Side-chain swaps in an antibody Fv against a Papaver J domain-containing protein

The target, from a Papaver J domain-containing protein, has this sequence: MEMEIDHYVVLGLPSGERGAKLTDADIKKAYKTKALELHPDKRPDDPNANINFLKLTESYEILKDETQRKILDDRVQRQRQSSKLNAYLHKREGTASLPADIKVRMWLNNMGRF

The binder, an antibody Fv, starts as: VH: EVQLLESGGGLVQPGGSLRLSCAASGFTVSDYRMNWVRQAPGKGLEWVSSIFPDVDVIYYADSVKGRFTISRDNSKNTLYLQMNSLRAEDTAVYYCAGLSLSKKTEVWGQGTTVTVSS VL: DIQMTQSPSSLSASVGDRVTITCRSSQRISIYLNWYQQKPGKAPKLLIFVANNLASGVPSRFRGSGSETDFTLTISGLQPEDSATYYCQQFYNYPYTFGGGTKVEIK

Folding the sequences together gives this model.
């Protein structure tokens, strides 16, 4: 399973349910704050300054896109539910192994939906 | 549907000025990184300028810096390139281009032709 | 400025052939390179972004590879509609620069 980029974190914002409630104005303010911090002119010795600024801008563009933001928010919600299940199963497991059907369900959730 | 449409090209004498426009439909110009790219007759592509969304971050090629100004007008959803002190080597087709994240591609206009000749 | 050297400048190939186009940068650019296709009288079209990612709507016969200074665009199973000029472009640092182009013709 590949790790997905959390674009809220890139902008220094909360993710999950709190992130999903942020307004476009909140996201724009966070982008402007990060853009001042990461501006390539302030980082002349960082060879990745330009690319890091582009990555910041890409995350902003994704969060402003209603469709792409919804995809991100839905994915983050699914990952949190999977993590809660894993924590519950490990607590109950003690020294015992997981039941096979639960392992399959966890694996499917971590692969996302198709 | 996302589209870009350039206009404002034409024939101009050296030292003259032109203003190119790039009208966008299907997305908001100020929300995305926008670029001007040009192509001289029979030649390859040359990047001219970039403008970033919602911040004052603008870049120019050395060959045009101080003569060209990129800007946008949010009320008209339009990107501009003001070209001053034009030279024969500025003769090209000028394209505007922008990122379409929802389609995972880059949207290009059809281009507008600028000819700088006596 | 980062110079992009593309080769060959032109090639002629038959339908079904495997075609390879190379792009070399004068400096290390990690993976920050795009490939574009341009047909006569038309605007460029993004084919590959960030070295090896296929753009939306681009057929899977196109493949990008490479990193740092040496990059390759491969067309496996050349089709008549692939007759075009291909450009690489680095976006690692300003000014952004394109390769000189590779014209692909069908025999």

The site is mostly helical. Target Ile51, Phe53, Leu54 and Thr57 offer a largely nonpolar surface, covered by VH Phe52, VL Phe91 and their neighbours. Target Lys28 and Lys64 pair with VH Asp54 and VH Asp31 respectively, while target Glu61 lies against CDR-H1 and CDR-H3.

All structures and binding effects here are computed, and none is measured. Numbering is sequential along each chain, and residues without a VH or VL label belong to the target. Each variant is built from and compared with the parent sequence, meaning the best design so far.

Determine whether predicted binding rises after VH Y32R, VH D54N and VL Y32P. No, it falls sharply, and no reliable complex emerges. In the parent sequence, VH Tyr32 rests on target Glu61, VH Asp54 forms a salt bridge with Lys28, and VL Tyr32 touches Ile51 and hydrogen-bonds to Lys55. Asparagine lacks the charge and proline lacks the phenol ring, so either loss could matter.

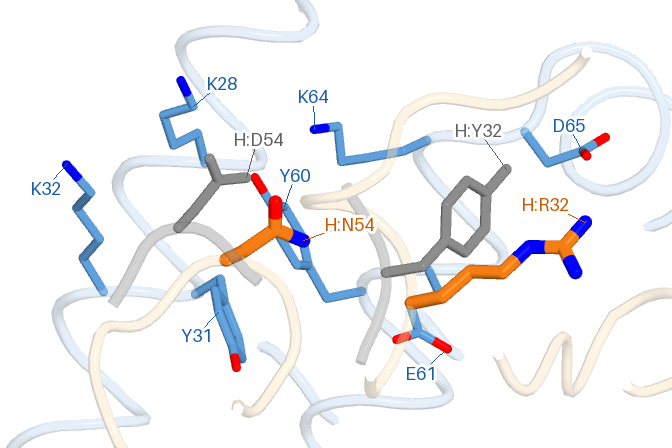
VH D54N and Y32R are overlaid on the parent pose near target Lys28, Tyr60 and Glu61, with old side chains gray, new ones orange and target residues blue. Only one of the repeated predictions is pictured each time, with dashes for its possible hydrogen bonds; only those that persist from model to model count as bonds in the text.

Gain, loss or no change from VH S100I, VL A55L and VL Y92F? A predicted gain, and this variant becomes the parent sequence. In CDR-L3, VL Phe92 gives up tyrosine's hydrogen bond to the backbone of target Pro47 and instead lies against that residue, still touching Ile51. A plain ring plausibly suits these nonpolar neighbours. The other two positions make no lasting target contact before or after, though they could contribute indirectly.

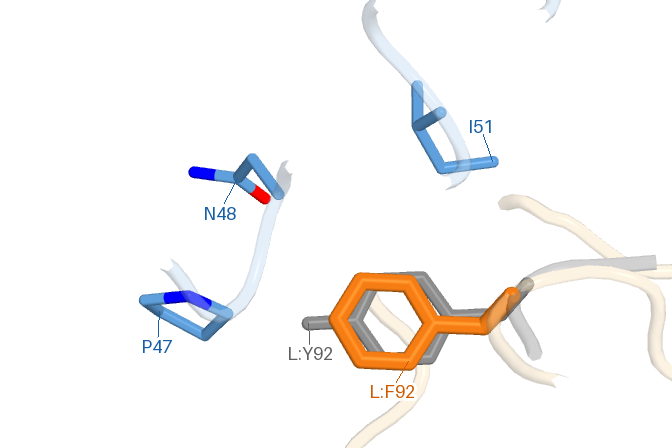
VL Y92F is shown beside target Pro47, Asn48 and Ile51.

Does pairing VH S102L with VL F92Y reduce the binder's affinity for the target? Yes, predicted affinity seems to decrease greatly, and the binder has no dependable placement. VH Ser102 in CDR-H3 only grazes target Gln68 beforehand, while VL Phe92 covers Pro47 and Ile51. Since the starting design docks with VL Tyr92, suspicion leans toward the bulkier, nonpolar VH Leu102, although neither swap is tested alone.

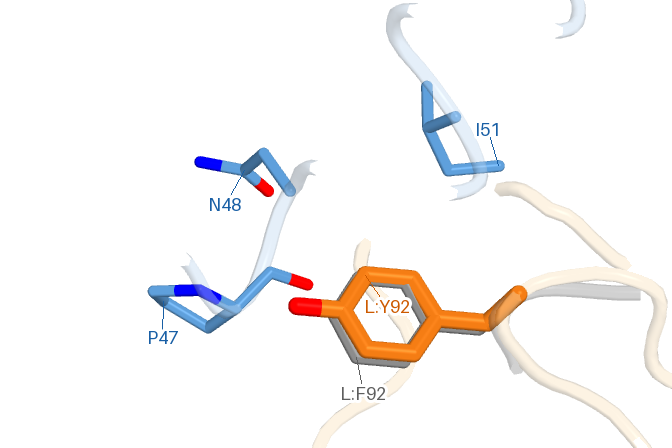
VL F92Y is overlaid on the parent pose near target Pro47, Asn48 and Ile51.

Determine whether predicted binding rises after VH Y32F, VL F91P and VL Y96W. No, it falls steeply, leaving the docking uncertain. In the parent sequence, VH Tyr32 meets target Glu61, VL Tyr96 brushes Leu54, and VL Phe91 covers both Ile51 and Leu54. Proline removes that aromatic cover and may distort CDR-L3, making it a reasonable suspect among the three.

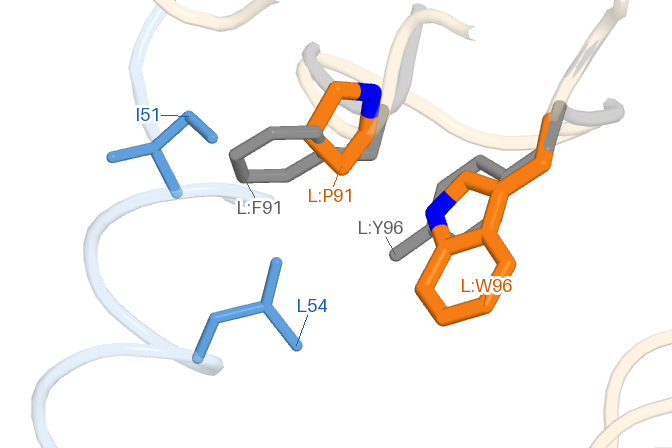
VL F91P and Y96W are overlaid on the parent pose beside target Ile51 and Leu54.

Gain, loss or no change from VH P53M, VH D54Q and VL N93S? A large predicted loss. In CDR-H2, VH Met53 abandons proline's contacts with target Thr57 and Tyr60. VH Gln54 touches Tyr31 and Tyr60 but lacks aspartate's salt bridges to Lys28 and Lys64 and its hydrogen bond to Tyr60. VL Ser93 drops the bond to Asn50. The binder shifts, and new contacts, including a hydrogen bond from VH Tyr59 to target Asp41, apparently cannot compensate.

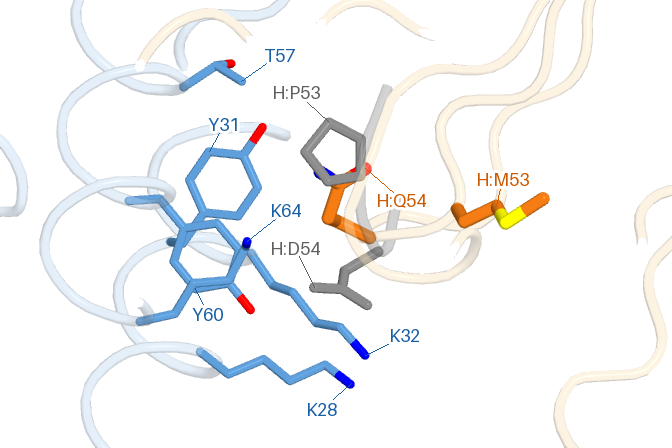
VH D54Q and P53M are shown with target Lys28, Tyr31, Thr57, Tyr60 and Lys64.

Do VH Y32E and VH Y59L reduce the binder's affinity? Yes, modelled affinity seems to decrease sharply, with no trustworthy bound arrangement. The first swap puts an acid where a ring rests on target Glu61, which may cause repulsion. The second replaces a tyrosine that only skims target His39, Pro40 and Asn50. Their effects cannot be separated.

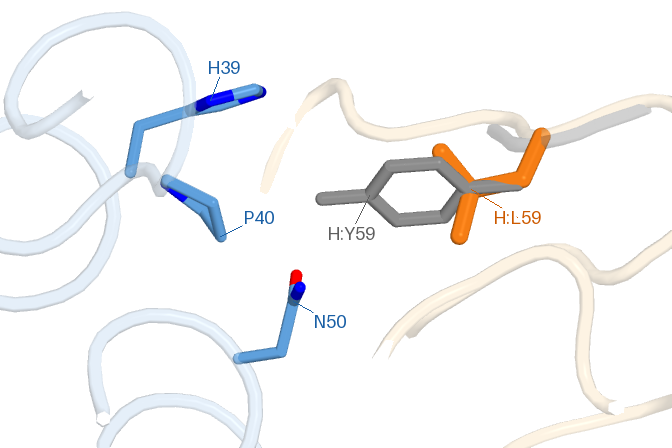
VH Y59L is overlaid on the parent pose near target His39, Pro40 and Asn50.

Determine whether predicted binding rises after VH R33M and VH F52W. No, it falls far, and the binder finds no convincing seat. In the parent sequence, VH Arg33 lies against target Leu54, and VH Phe52 against Phe53 and Thr57. Tryptophan may be too large for that spot on the helix, though the methionine could also contribute.

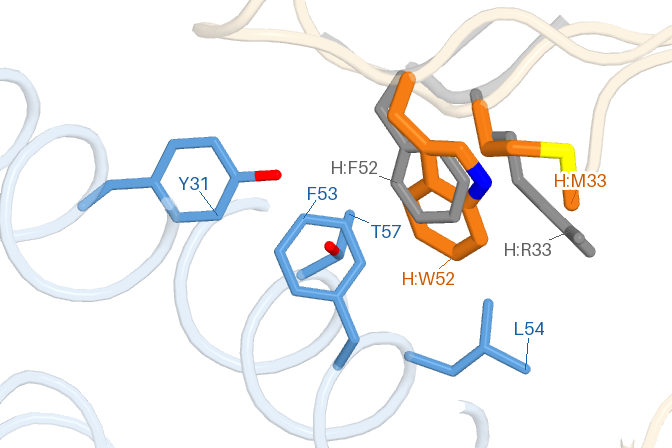
VH F52W and R33M are overlaid on the parent pose near target Phe53, Leu54 and Thr57.

Gain, loss or no change from VH D31Y, VH P53N and VL F92L? A large predicted loss, with the complex unresolved. The swaps remove the acid paired with target Lys64, the rigid proline against Thr57 and Tyr60, and the ring over Pro47 and Ile51. Disturbing three loops together may be more than the interface can absorb.

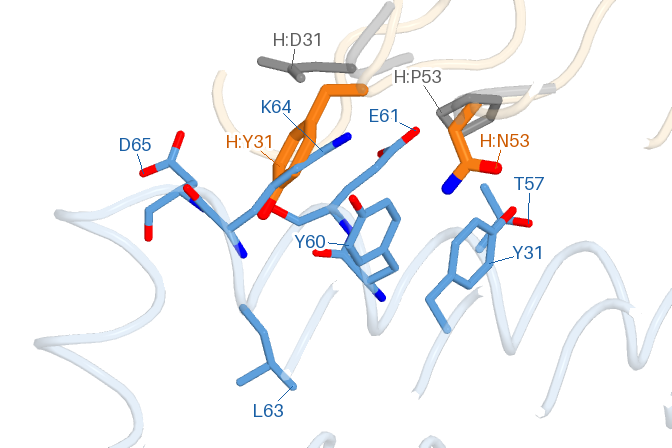
VH P53N and D31Y are overlaid on the parent pose near target Thr57, Tyr60 and Lys64.

Do VH D31N, VH P53L and VL F92Y reduce the binder's affinity? Yes, computed affinity seems to decrease greatly, and the new contacts cannot be assigned reliably. VH Asn31 keeps aspartate's size but cannot form its salt bridge to target Lys64. VH Leu53 stays nonpolar but lacks the backbone constraint that may seat CDR-H2 against Thr57 and Tyr60. VL Tyr92 returns a hydroxyl to the ring near Pro47. Any of these may share the blame.

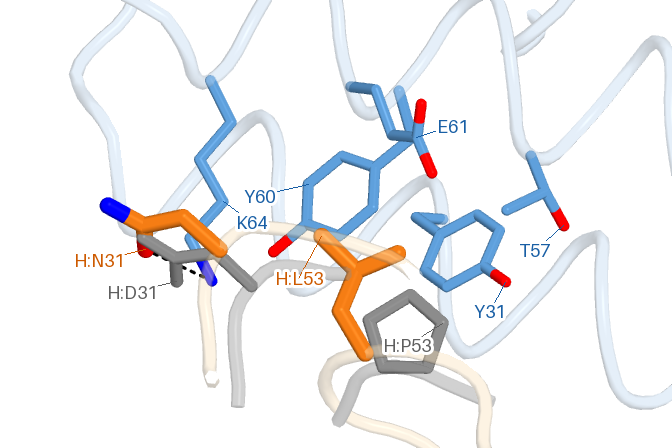
VH P53L and D31N are shown with target Thr57, Tyr60 and Lys64.

Determine whether predicted binding rises after VH Y32R and VH D54E. Yes, it rises, and both swaps enter the parent sequence. VH Arg32 rests on target Glu61 as tyrosine does. VH Glu54 keeps the contacts with Lys28 and Tyr60, including the hydrogen bond to the latter, and also reaches Tyr31 and Lys32, although aspartate's salt bridges are absent from this model. Elsewhere, VH Tyr59 gains a hydrogen bond to Asn50. The longer acid may fit this lysine-rich patch better, but its effect is not isolated.

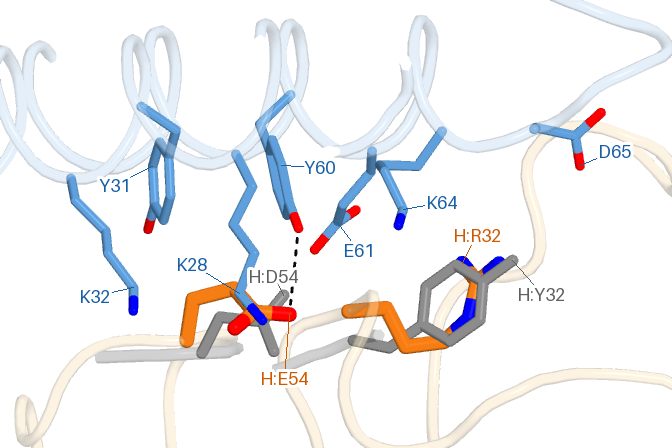
VH D54E and Y32R are shown with target Lys28, Tyr31, Lys32, Tyr60 and Glu61.

Gain, loss or no change from VH R32Y, VH F52Y and VH E54G? A large predicted loss. VH Tyr32 still meets target Glu61, and VH Tyr52 keeps the contacts with Phe53 and Thr57. VH Gly54, however, loses Lys28 and Tyr60 and scarcely reaches Tyr31 and Lys32. The missing glutamate is the likeliest cause, since its contacts change most.

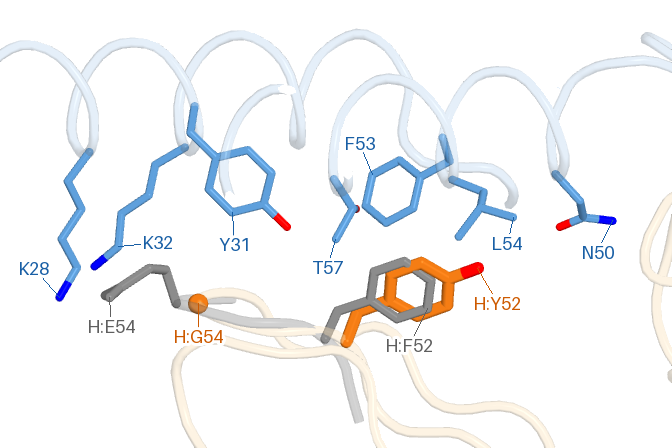
VH F52Y and E54G are shown with target Lys28, Tyr31, Lys32, Phe53 and Thr57.

Do VH S30N, VH R32Y and VH R33L reduce the binder's affinity? No, predicted affinity seems to increase, and this variant becomes the parent sequence. VH position 30 has no stable target contact either way, and VH Tyr32 stays on target Glu61. VH Leu33 only brushes Leu54 and loses arginine's backbone hydrogen bond to Glu61, while VH Tyr59 loses its bond to Asn50. Meanwhile VH Leu101 gains contact with Leu54 and Thr57, and its backbone bonds to Glu61. The CDR-H1 swaps may together let CDR-H3 settle closer to the helix.

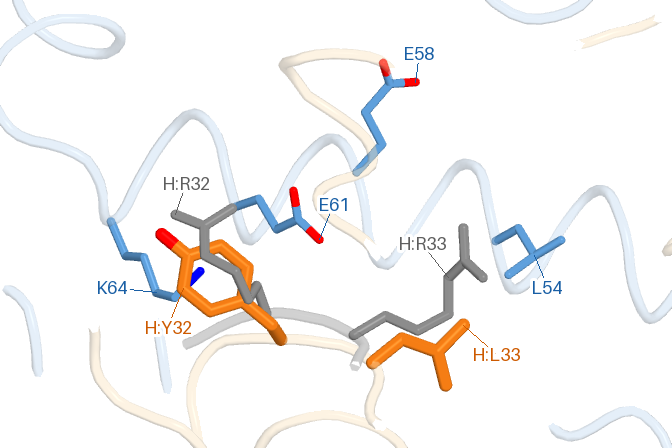
VH R33L and R32Y are shown with target Leu54, Glu58, Glu61 and Lys64.

Determine whether predicted binding rises after VL Y32G and VL Y94G. No, it falls. VL Gly32 loses tyrosine's contact with target Ile51 and merely grazes Leu108, while VL position 94 skims Asn50 either way. VL Phe91 also leaves Ile51, VL Val50 leaves Phe114, and VH Leu101 loses its packing against Glu61. Uncovering this surface probably outweighs the additions, which include a salt bridge from VH Glu54 to target Lys32.

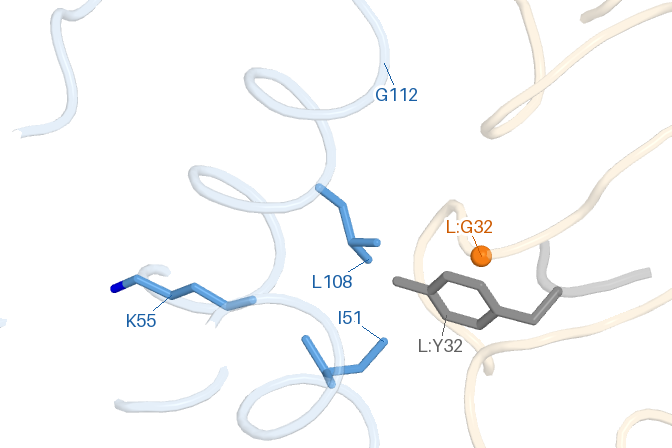
VL Y32G is shown with target Ile51, Lys55, Leu108 and Gly112.

Gain, loss or no change from VH F52M and VL N53L? Essentially no predicted change, so the parent sequence stays. VH Met52 covers target Phe53, Leu54 and Thr57 just as phenylalanine does, suggesting that nonpolar bulk of suitable size matters more here than aromaticity. VL position 53 has no persistent target contact in either form. VL Val50 trades its contact with Phe114 for a backbone hydrogen bond to Arg113.

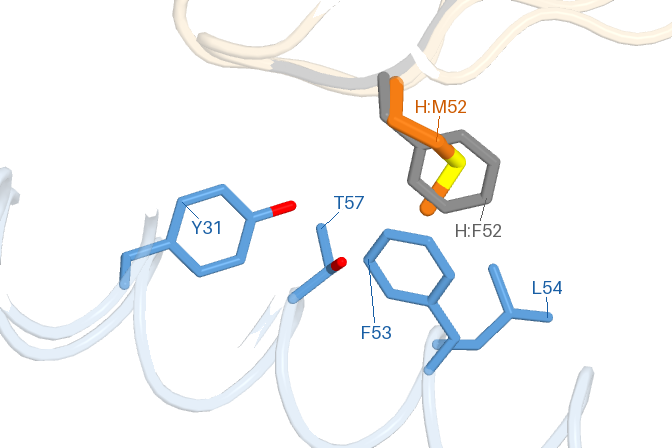
VH F52M is shown with target Tyr31, Phe53, Leu54 and Thr57.

Do VH E54D, VH V57T and VH L101K reduce the binder's affinity? Yes, predicted affinity seems to decrease steeply, with no credible docking. In the parent sequence, VH Leu101 lies across target Leu54, Thr57, Glu58 and Glu61, and VH Val57 touches His39 and Phe53. Despite the nearby acids, burying a lysine may be costly, and threonine adds polarity beside a nonpolar ring. VH Asp54 shortens the acid facing Lys28, but earlier designs dock with it.

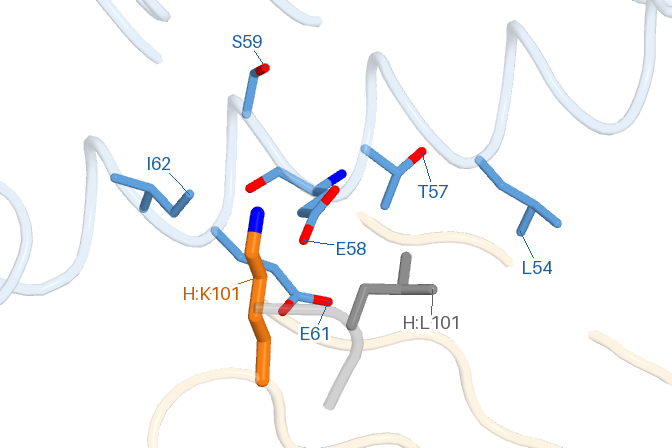
VH L101K is overlaid on the parent pose near target Leu54, Thr57, Glu58 and Glu61.

Determine whether predicted binding rises after VH Y32E, VH L101Y and VL Y32V. No, it falls heavily, and the binder's placement is uncertain. VH Glu32 again sets an acid where tyrosine meets target Glu61, VH Tyr101 may fit leucine's seat on the helix poorly, and VL Val32 offers less cover for Ile51. Each is a plausible cause.

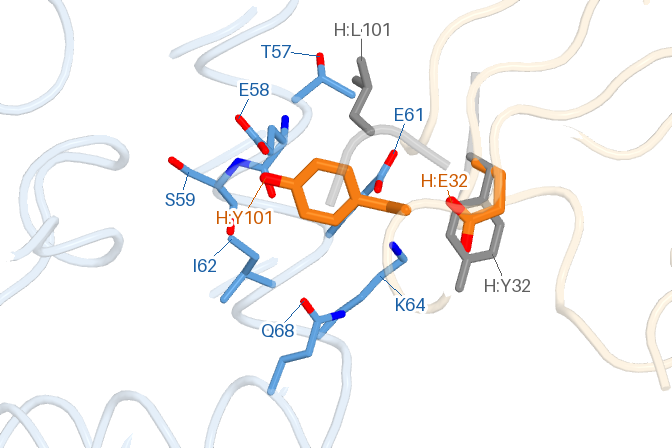
VH L101Y and Y32E are overlaid on the parent pose near target Thr57, Glu58 and Glu61.

Gain, loss or no change from VH Y32W, VH P53Y and VL N53R? A large predicted loss, without a well-defined complex. Larger rings replace VH Tyr32 beside target Glu61 and the compact VH Pro53 against Tyr31 and Thr57, so crowding is possible. VL Asn53 has no lasting target contact, so the contacts say little about that swap.

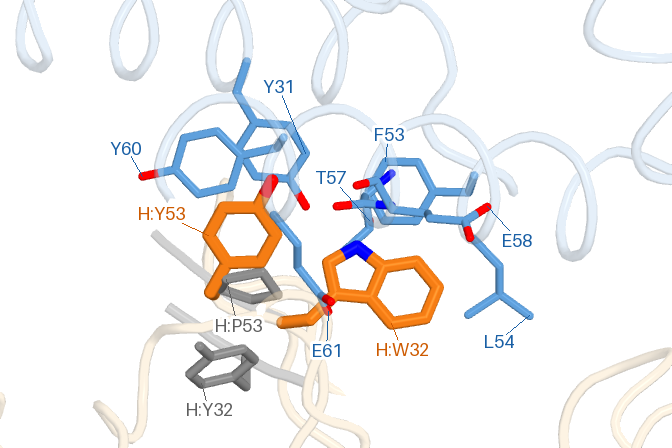
VH P53Y and Y32W are overlaid on the parent pose near target Tyr31, Thr57 and Glu61.

Do VH L101Y, VH S102Y and VL F92S reduce the binder's affinity? Yes, modelled affinity seems to decrease greatly. VH Tyr101 keeps target Glu58 and the backbone bond to Glu61 but loses Leu54 and Thr57. VH Tyr102 touches Ile62, Asp65 and Gln68 without serine's hydrogen bonds to Glu61 and Gln68. VL Ser92 exchanges the ring's contacts with Pro47 and Ile51 for a backbone bond to Asn50. Lost packing and lost hydrogen bonds probably both count.

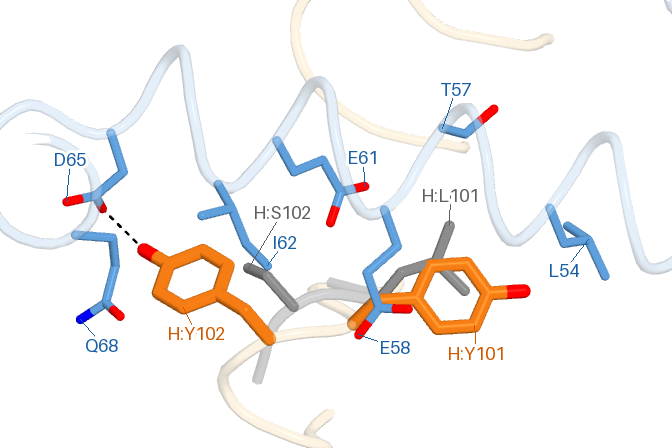
VH L101Y and S102Y are shown with target Leu54, Glu58, Glu61, Ile62 and Gln68.

The best design overall is the variant produced by VH S30N, R32Y and R33L, and it is predicted to bind far better than the start, with a confidently modelled interface. Its net changes are VH S30N, R33L, D54E and S100I, plus VL A55L and Y92F.

Its sequence is: VH: EVQLLESGGGLVQPGGSLRLSCAASGFTVNDYLMNWVRQAPGKGLEWVSSIFPEVDVIYYADSVKGRFTISRDNSKNTLYLQMNSLRAEDTAVYYCAGLILSKKTEVWGQGTTVTVSS VL: DIQMTQSPSSLSASVGDRVTITCRSSQRISIYLNWYQQKPGKAPKLLIFVANNLLSGVPSRFRGSGSETDFTLTISGLQPEDSATYYCQQFFNYPYTFGGGTKVEIK

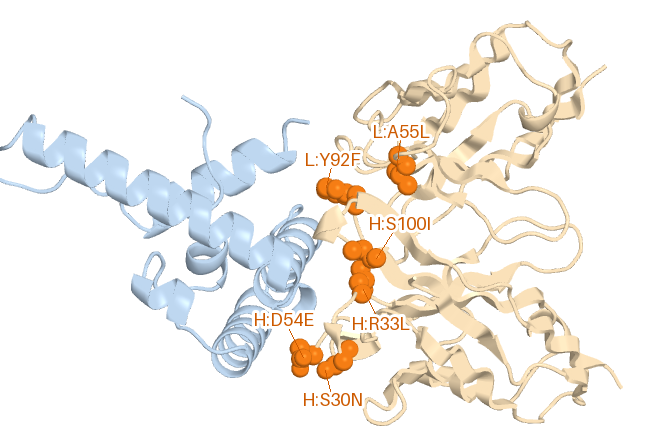
The whole final complex shows the target in pale blue and the binder in pale orange, with side chains that differ from the start as orange spheres.

The predictions favor a binder that covers the target's nonpolar surface with well-sized side chains, though swaps made in groups leave each preference an inference. That means leucine at VH 101 over target Leu54 and Thr57, phenylalanine or methionine at VH 52 against Phe53, proline at VH 53 against Tyr31 and Thr57, and aromatic rings at VL 32, 91 and 92 around Ile51. Leucine at VH 33 accompanies closer CDR-H3 contact.

Around that core, they favor an acid at VH 54, preferably glutamate, facing target Lys28 and Tyr60, aspartate at VH 31 beside Lys64, and a small hydrogen-bonding serine at VH 102 for Glu61 and Gln68. The unvaried VH Lys104 adds a salt bridge to Glu58. The predictions argue against an acid at VH 32, a neutral residue at VH 54, tryptophan at VH 52, lysine or tyrosine at VH 101, replacing VH Pro53, and stripping the VL rings from target Ile51.